Mutating an antibody Fv against a DUF1330 protein

The target is a DUF1330 domain-containing protein from Pseudomonadota: MLKKIMLSALVMASMTAHAMASRPAYYVAEFQATDPQGIKPYSEQVESTFKPYSGRFIVRGGVLDVKEGFGAQGRLVIIKFDSLKQAQDWYNSAGYQKIIPIRHRSGNSRTYIVEGQLD

The starting Fv, numbered sequentially along each chain, is: VH: QVQLVQSGAEVKKPGASVKVSCKAFGYIFLRNAIHWVRQAPGQGLEWVGWIQPYNDKTNYAQKFQGRVTMTRDTSISTAYMELSRLRSDDTAVYYCARYRFNQNDLDIWGQGTMVTVSS VL: DIQMTQSPSSVSASVGDRVTIACRASESIDYYLNWYQQRPGKAPQLLIYAASNLHSGVPSRFSGSGSGTDFTLTINSLQPEDFATYYCQQAYSKTRTFGGGTKLEIK

Co-folded model of the target and the binder:
Amino acid sequence: MLKKIMLSALVMASMTAHAMASRPAYYVAEFQATDPQGIKPYSEQVESTFKPYSGRFIVRGGVLDVKEGFGAQGRLVIIKFDSLKQAQDWYNSAGYQKIIPIRHRSGNSRTYIVEGQLD
Amino acid sequence: QVQLVQSGAEVKKPGASVKVSCKAFGYIFLRNAIHWVRQAPGQGLEWVGWIQPYNDKTNYAQKFQGRVTMTRDTSISTAYMELSRLRSDDTAVYYCARYRFNQNDLDIWGQGTMVTVSS
Amino acid sequence: DIQMTQSPSSVSASVGDRVTIACRASESIDYYLNWYQQRPGKAPQLLIYAASNLHSGVPSRFSGSGSGTDFTLTINSLQPEDFATYYCQQAYSKTRTFGGGTKLEIK
């Protein structure tokens, strides 16, 4: 009884610690600007929309050195989040959804969220 | 090896239409936009519009709205510009050019197509 | 549309000279300015993108500078092949516009 309870508590503590140290997630965007002037309001506001959800830029239009295949279509942006849920909650947030039409009318994008591994 | 090859010179009467082709070689046609630029004899460069082969989206200069149509055939890597209701002041060399989304420039130009509109 | 004004409209110079061409936008275009060279009877060719970056294969005697509304193309030590017309172009707004051109002629 006591040995089973201690093993269960250890597993629960490990699972709880693992859940609290969630895997990071990455919002990846490939943006082909057709209207560089028109995207400016989005670019000026977007950081304020993802910061409350732990977001931060880790790639923001850096030089793309394509080695094989097609590569990214346009400018590459990567925003890192502390968890997949935070990235998804940001994307669906009222704050982000208010500015997303600016991006849609100012160019073409391919966007996706991917879960990463713990460091 | 990267090049744009345009269709031959055209002579048209006022009120007719002209369709100029622009065939792409040596790069992935879907990756870049095609811009159309014209130059009347002895005059400067005038932007007509662009087409994105990837999604068939277009954007035209206000001056040409309602008279210009840009299309493409992705199976043969070819872009087209059609200008209708031709006037004598549409006499110009019409260029296609490849647009680079990261640099926002026109890095490869076709040889030009002379369109002459005369009675 | 954003108007692009080039000056001078023409300039006479000799081989070996230094020439400066100005381009001014009617409103800020940040660094979204390109320069093109057009030799007589030929299609334009890209020289400089994003105000100051030399396109691949362009000789180092060409340089660009500026941001916002005022931009300059400089050609050091003119060569015979540099006698051409030069155009600036803004790539900032969703419509594009060219400057009126600057014709560079042999003195």
């Amino acid at each position: 009884m006591l040995k089973k309870i201690m093993l269960s508590a250890l597993v629960m503590a490990s699972m709880t610690a693992h859940a609290m140290a969630s895997r990071p997630a990455y919002y990846v965007a490939e943006f082909q600007a057709t209207d560089p002037q028109g995207i400016k309001p989005y670019s000026e506001q977007v950081e304020s929309t993802f910061k409350p959800y732990s977001g931060r830029f880790i790639v923001r239009g850096g030089v793309l050195d394509v080695k094989e295949g097609f590569g990214a279509q346009g400018r590459l942006v990567i925003i890192k989040f502390d968890s997949l849920k935070q990235a998804q909650d940001w994307y669906n947030s009222a704050g982000y959804q208010k500015i997303i039409p600016i991006r849609h009318r100012s160019g073409n994008s391919r966007t996706y969220i991917v879960e990463g591994q713990l460091d | 090896q990267v090049q744009l090859v345009q269709s031959g010179a055209e002579v048209k009467k006022p009120g007719a239409s002209v369709k100029v082709s622009c065939k792409a070689f040596g790069y992935i046609f879907l990756r870049n936009a095609i811009h159309w630029v014209r130059q009347a004899p002895g005059q400067g460069l005038e932007w007509v519009g662009w087409i994105q082969p990837y999604n068939d989206k277009t954007n035209y200069a206000q001056k040409f709205q309602g008279r210009v149509t840009m299309t493409r055939d992705t199976s043969i890597s070819t872009a087209y510009m059609e200008l209708s209701r031709l006037r004598s002041d549409d006499t110009a060399v019409y260029y296609c050019a490849r647009y680079r989304f990261n640099q926002n420039d026109l890095d490869i130009w076709g040889q030009g197509t002379m369109v002459t509109v005369s009675s | 549309d954003i108007q692009m004004t080039q000056s001078p409209s023409s300039v006479s110079a000799s081989v070996g000279d230094r020439v400066t061409i100005a381009c001014r936008a009617s409103e800020s275009i940040d660094y979204y300015l390109n320069w093109y060279q057009q030799r007589p009877g030929k299609a334009p060719q890209l020289l400089i993108y994003a105000a100051s970056n030399l396109h691949s294969g362009v000789p180092s005697r060409f340089s660009g500078s500026g941001s916002g509304t005022d931009f300059t193309l400089t050609i050091n030590s003119l060569q015979p092949e540099d006698f051409a017309t030069y155009y600036c172009q803004q790539a900032y707004s969703k419509t594009r516009t060219f400057g009126g051109g600057t014709k560079l002629e042999i003195k």

All structures and binding outcomes here are predictions, with no measurements behind them.

What does VL A91F + Y92W + K94Y do to the starting template? VL A91 grazes target P36, while VL K94 contacts target D35. VL Y92 lies against target P36, Q37 and K40 and shares a backbone hydrogen bond with Q37.

Prediction: Computed affinity falls sharply, and the template stays. The variant cannot be placed reliably; the added bulk may crowd the target's helix.

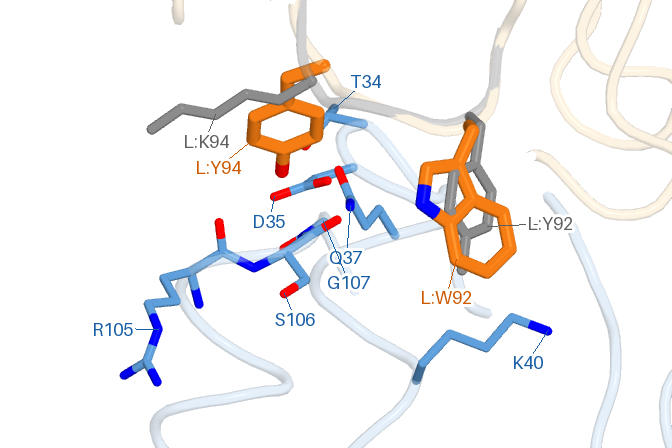
VL Y92W + K94Y is overlaid on the template's pose near target D35, Q37 and K40, with old side chains gray, new ones orange and target residues blue. Here and below, any dashes link polar atoms that lie close in one sampled model; the description keeps to bonds found in a majority of the models.

What if VL Y92W comes with VH R31N? VH R31 rests on target F70, hydrogen-bonds to its backbone, and uses its own backbone to bond with target Q32.

Prediction: This variant is expected to bind far more weakly and is dropped. Its pose is uncertain, but asparagine may be too short to cover target F70.

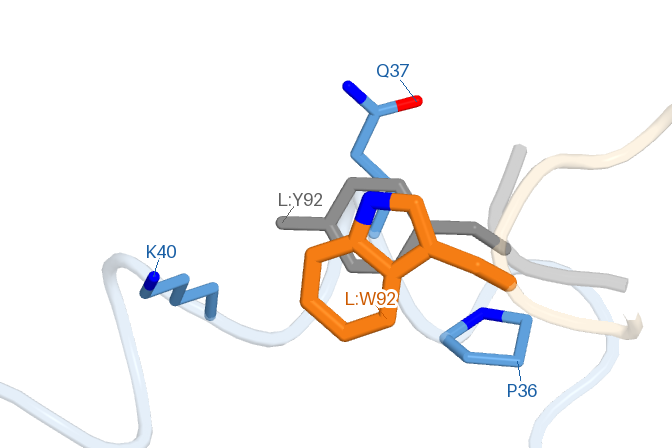
VL Y92W is shown beside target P36, Q37 and K40.

How does VH R31W + VL A91W fare, replacing the arginine on target F70 and the alanine near target P36?

Prediction: The modelled effect is strongly negative, so neither mutation is kept. No dependable structure shows which tryptophan is responsible.

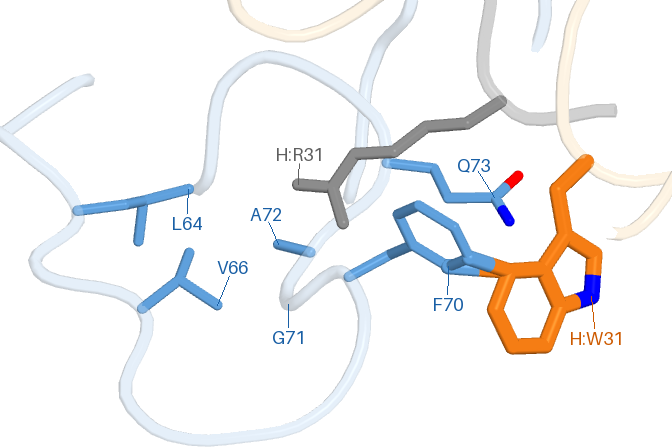
VH R31W appears with target F70 through Q73.

What follows from VL Y92K + K94R, at the tyrosine on the target's helix and the lysine on target D35?

Prediction: Expected affinity falls steeply, leaving the template unchanged. The contacts are unresolved, though a lysine at VL 92 could repel target K40.

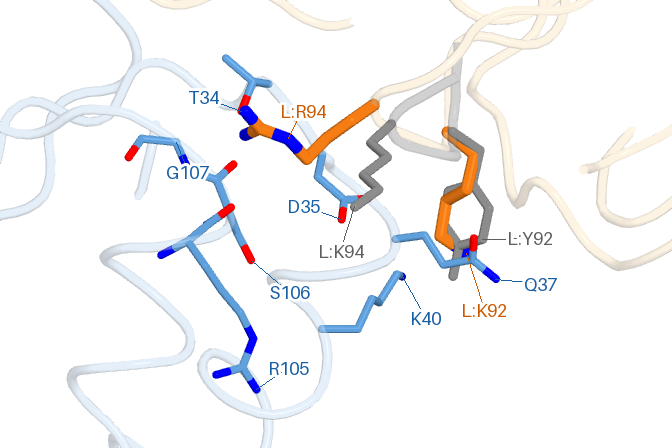
VL Y92K + K94R is overlaid on the template's pose near target D35, Q37 and K40.

What about VH Q52T + VH F101M + VL Y92I? VH Q52 hydrogen-bonds to target N108, VH F101 covers target Q32 and A33, and VL Y92 meets the helix.

Prediction: Much weaker binding is predicted, and the variant is set aside. Without a trustworthy pose, the loss of two rings and a shorter polar side chain are only possible causes.

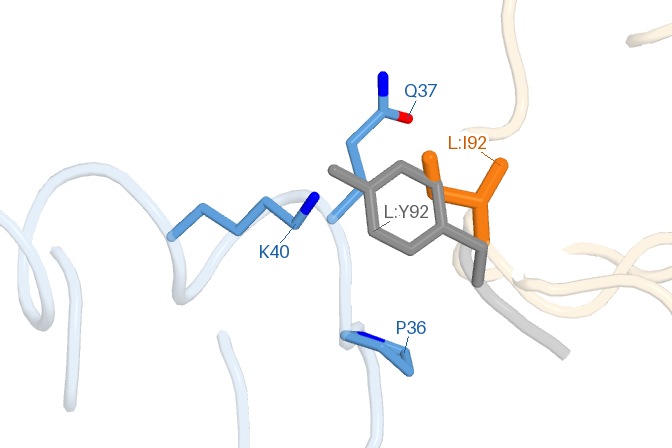
VL Y92I is drawn with target P36, Q37 and K40.

How does VH F101D + N102P compare? Beside the ring on target Q32 and A33, VH N102 touches target G74 and hydrogen-bonds to the backbone of target R75.

Prediction: Modelled affinity falls a long way, and the template stands. No clear pose emerges; burying a charge or constraining CDR-H3 with proline could be costly.

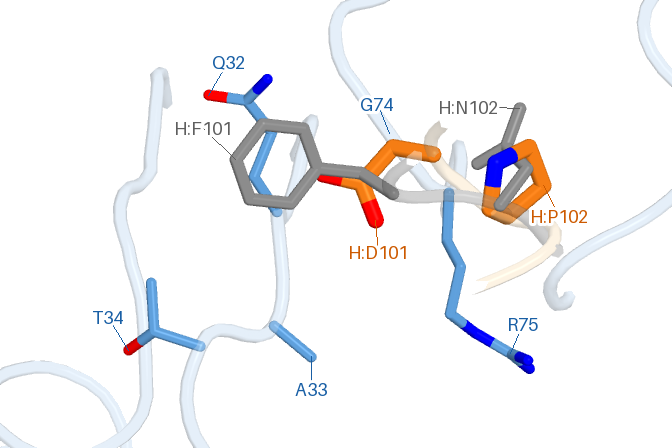
VH F101D + N102P is shown near target Q32, A33, G74 and R75.

What happens with VH R31M + VL Y92V, at the contacts with target F70 and the helix?

Prediction: The computed effect is again strongly negative, and both are discarded. Placement is doubtful, but methionine lacks arginine's hydrogen-bond donors and valine offers less surface than tyrosine.

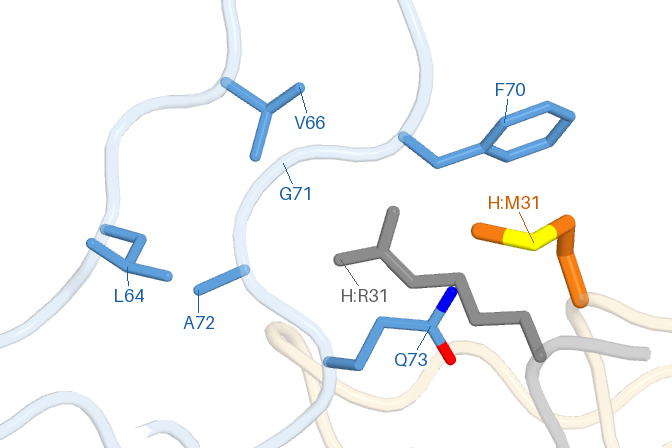
VH R31M appears beside target F70 through Q73.

And VH R31N + D105K? This changes the arginine on target F70 and an aspartate with no lasting target contact.

Prediction: The pair is predicted to bind much more weakly and is not retained. With the pose unsettled, lost arginine contacts and charge reversal in CDR-H3 are both plausible causes.

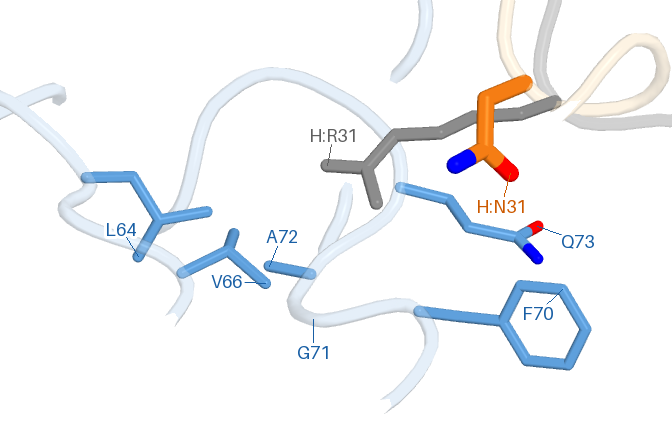
VH R31N is drawn near target F70 through Q73.

What does VH N55Q + Y99L do? VH N55 hydrogen-bonds to target N108, and VH Y99 brushes target A33.

Prediction: Computed affinity falls sharply, so the template remains. There are no reliable contacts to explain it.

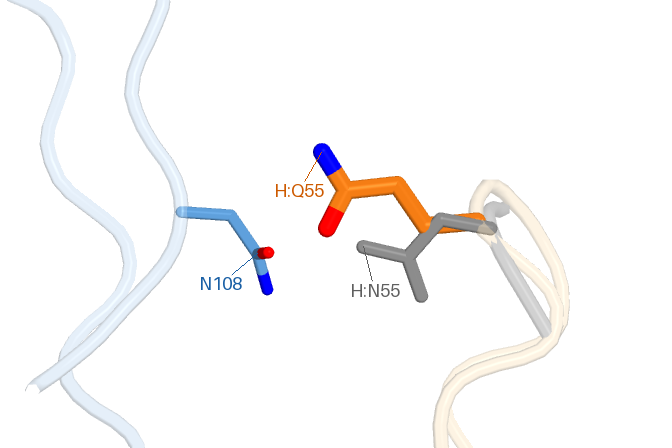
VH N55Q is overlaid on the template's pose beside target N108.

What comes of VH W50S + VL D30N? The tryptophan presses against target T34, and the aspartate forms a salt bridge with target K40.

Prediction: Far weaker binding is expected, and neither mutation stays. The arrangement is uncertain, but losing a broad ring and a charge pair could both matter.

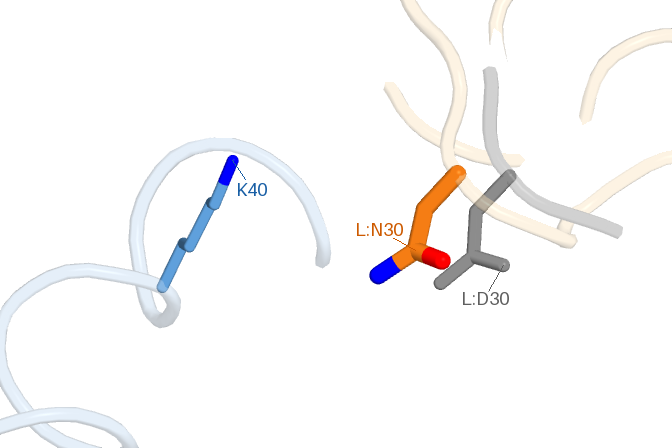
VL D30N is shown with target K40.

How does VH R31F + N102L fare, replacing polar residues that meet target F70, G74 and R75?

Prediction: The modelled effect is negative, and the template holds. No firm pose is available; lost side-chain hydrogen bonding may contribute.

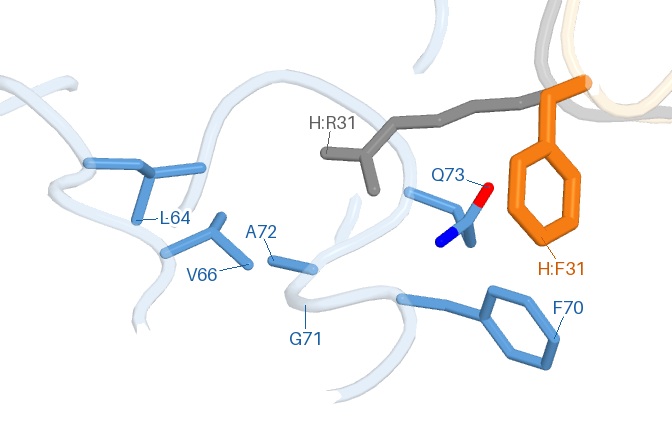
VH R31F appears near target F70 through Q73.

What about VH Y54Q + N102I? VH Y54 has no persistent target contact, while VH N102 meets target G74 and R75.

Prediction: Computed affinity rises, and this variant becomes the template. VH Q54 lightly touches target Q32. VH I102 still sits on target G74 but gives up the hydrogen bond to R75, which therefore seems dispensable. Branched isoleucine may fit well against the glycine backbone, although either mutation could supply the gain.

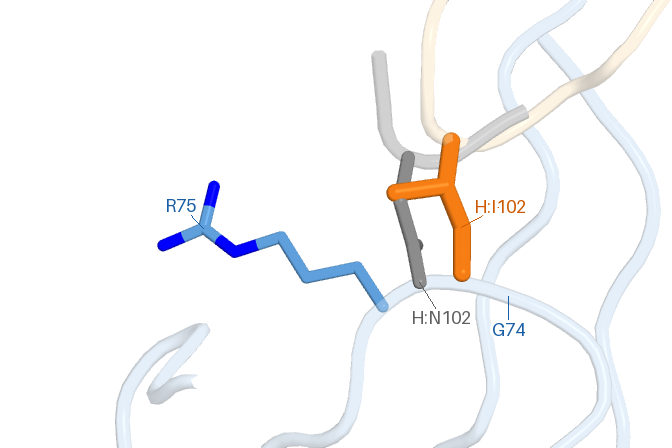
VH N102I is drawn with target G74 and R75.

What does VH F101Y + VL Y92T do to this template, where the existing rings lie on target Q32 and the helix, respectively?

Prediction: The expected effect is strongly negative, so both are dropped. The complex is poorly defined; the added hydroxyl at VH 101 or the missing ring at VL 92 may be responsible.

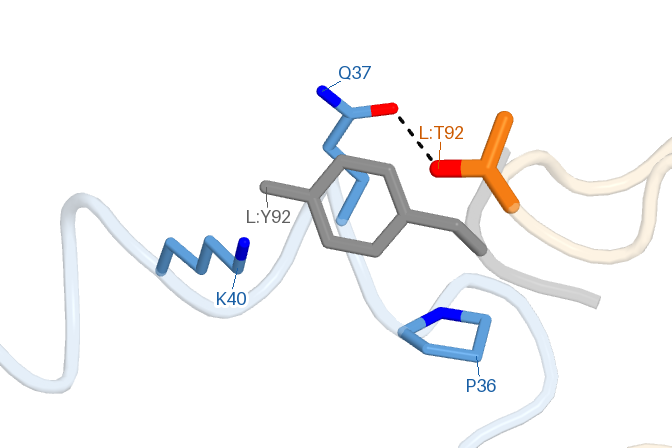
VL Y92T is shown beside target P36, Q37 and K40.

How does VH N55R + VL D30S + VL Y92F compare? The old residues supply a hydrogen bond to target N108, the salt bridge to target K40 and the helix packing.

Prediction: It is modelled to bind more weakly, and the template stays. VH R55 bonds to and lies against target N108, and VL F92 preserves the tyrosine's contacts. However, VL S30 loses the salt bridge, and VH R31 loses its packing against target Q73. These losses may explain the decline.

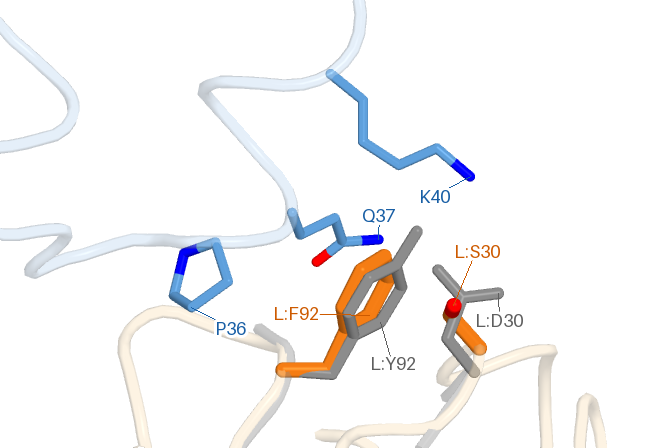
VL Y92F + D30S appears with target P36, Q37 and K40.

What happens with VH I28T + VH N104Q + VL Y92F? VH I28 rests on target F70, VH N104 skims target A33 and P36, and VL Y92 covers the helix.

Prediction: Tighter binding is predicted, and all three mutations enter the template. VH Q104 hydrogen-bonds to the backbone of target A33 and lies against P36, probably because glutamine reaches one carbon farther. VH T28 only grazes target F70. VL F92 keeps the helix contacts, suggesting that the hydroxyl is unnecessary. No single mutation can be credited.

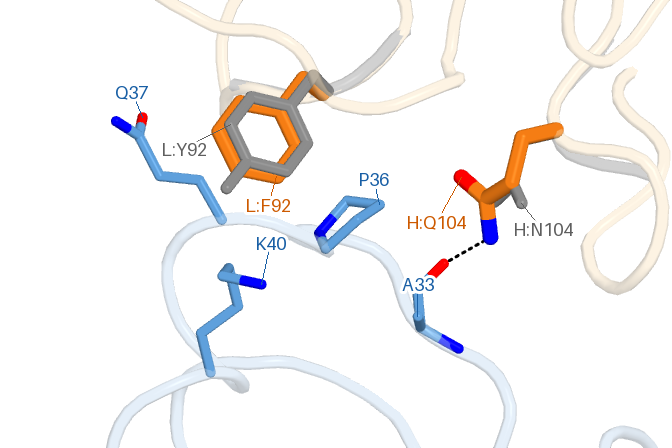
VL Y92F + VH N104Q is drawn with target A33, P36, Q37 and K40.

What follows from VH A33M + VL S93G? VH A33 makes no stable target contact, and VL S93 brushes target D35 and Q37.

Prediction: The computed effect is positive, and both mutations are kept. VH M33 reaches target T34, VL G93 lightly touches target T34 through Q37, and VL R96 gains a hydrogen bond to the backbone of target T34. Methionine may fill a gap while glycine lets CDR-L3 settle closer, though their contributions cannot be separated.

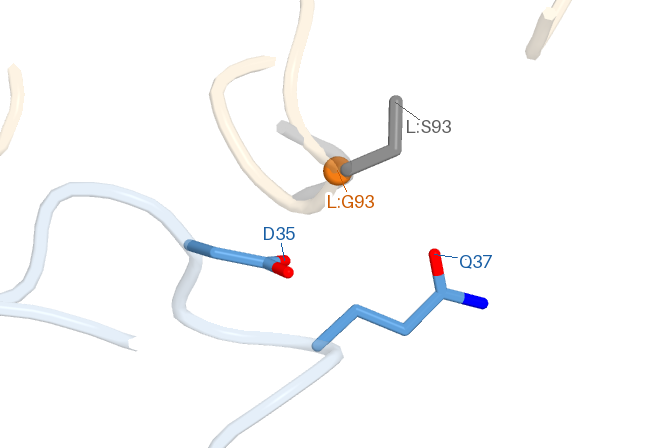
VL S93G is shown near target D35 and Q37.

The best design overall carries VH I28T + A33M + Y54Q + N102I + N104Q and VL Y92F + S93G. It is predicted to bind far more tightly than the start, with moderate confidence in its interface. Its sequence is: VH: QVQLVQSGAEVKKPGASVKVSCKAFGYTFLRNMIHWVRQAPGQGLEWVGWIQPQNDKTNYAQKFQGRVTMTRDTSISTAYMELSRLRSDDTAVYYCARYRFIQQDLDIWGQGTMVTVSS VL: DIQMTQSPSSVSASVGDRVTIACRASESIDYYLNWYQQRPGKAPQLLIYAASNLHSGVPSRFSGSGSGTDFTLTINSLQPEDFATYYCQQAFGKTRTFGGGTKLEIK

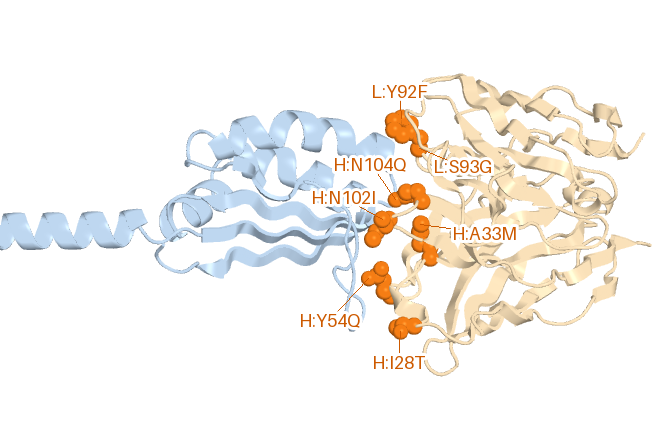
The whole final complex shows the target in pale blue and the binder in pale orange, with mutated side chains as orange spheres.

Against this target, the predictions favor close packing along its Q32 to K40 stretch. VH F101, W50 and M33 provide aromatic or hydrophobic surface around target T34. VL Y32 and a phenylalanine or tyrosine at VL 92 cover target P36, while VL K94 lies against target D35. On the target's F70 to G74 loop, they favor arginine at VH 31 and accept isoleucine at VH 102.

Polar partners complete the modelled site: acidic VL D30 and E27 for target K40 and Q37, and amide side chains at VH 52 and 55 for target N108, VH 54 for target Q32 and VH 104 for the backbone of target A33.

The predictions disfavor replacing VH R31 or F101, removing the charge at VL 30, enlarging VL 91, or putting tryptophan or a nonaromatic residue at VL 92. Each warning rests on combined mutations, so the cost of any one change remains an inference.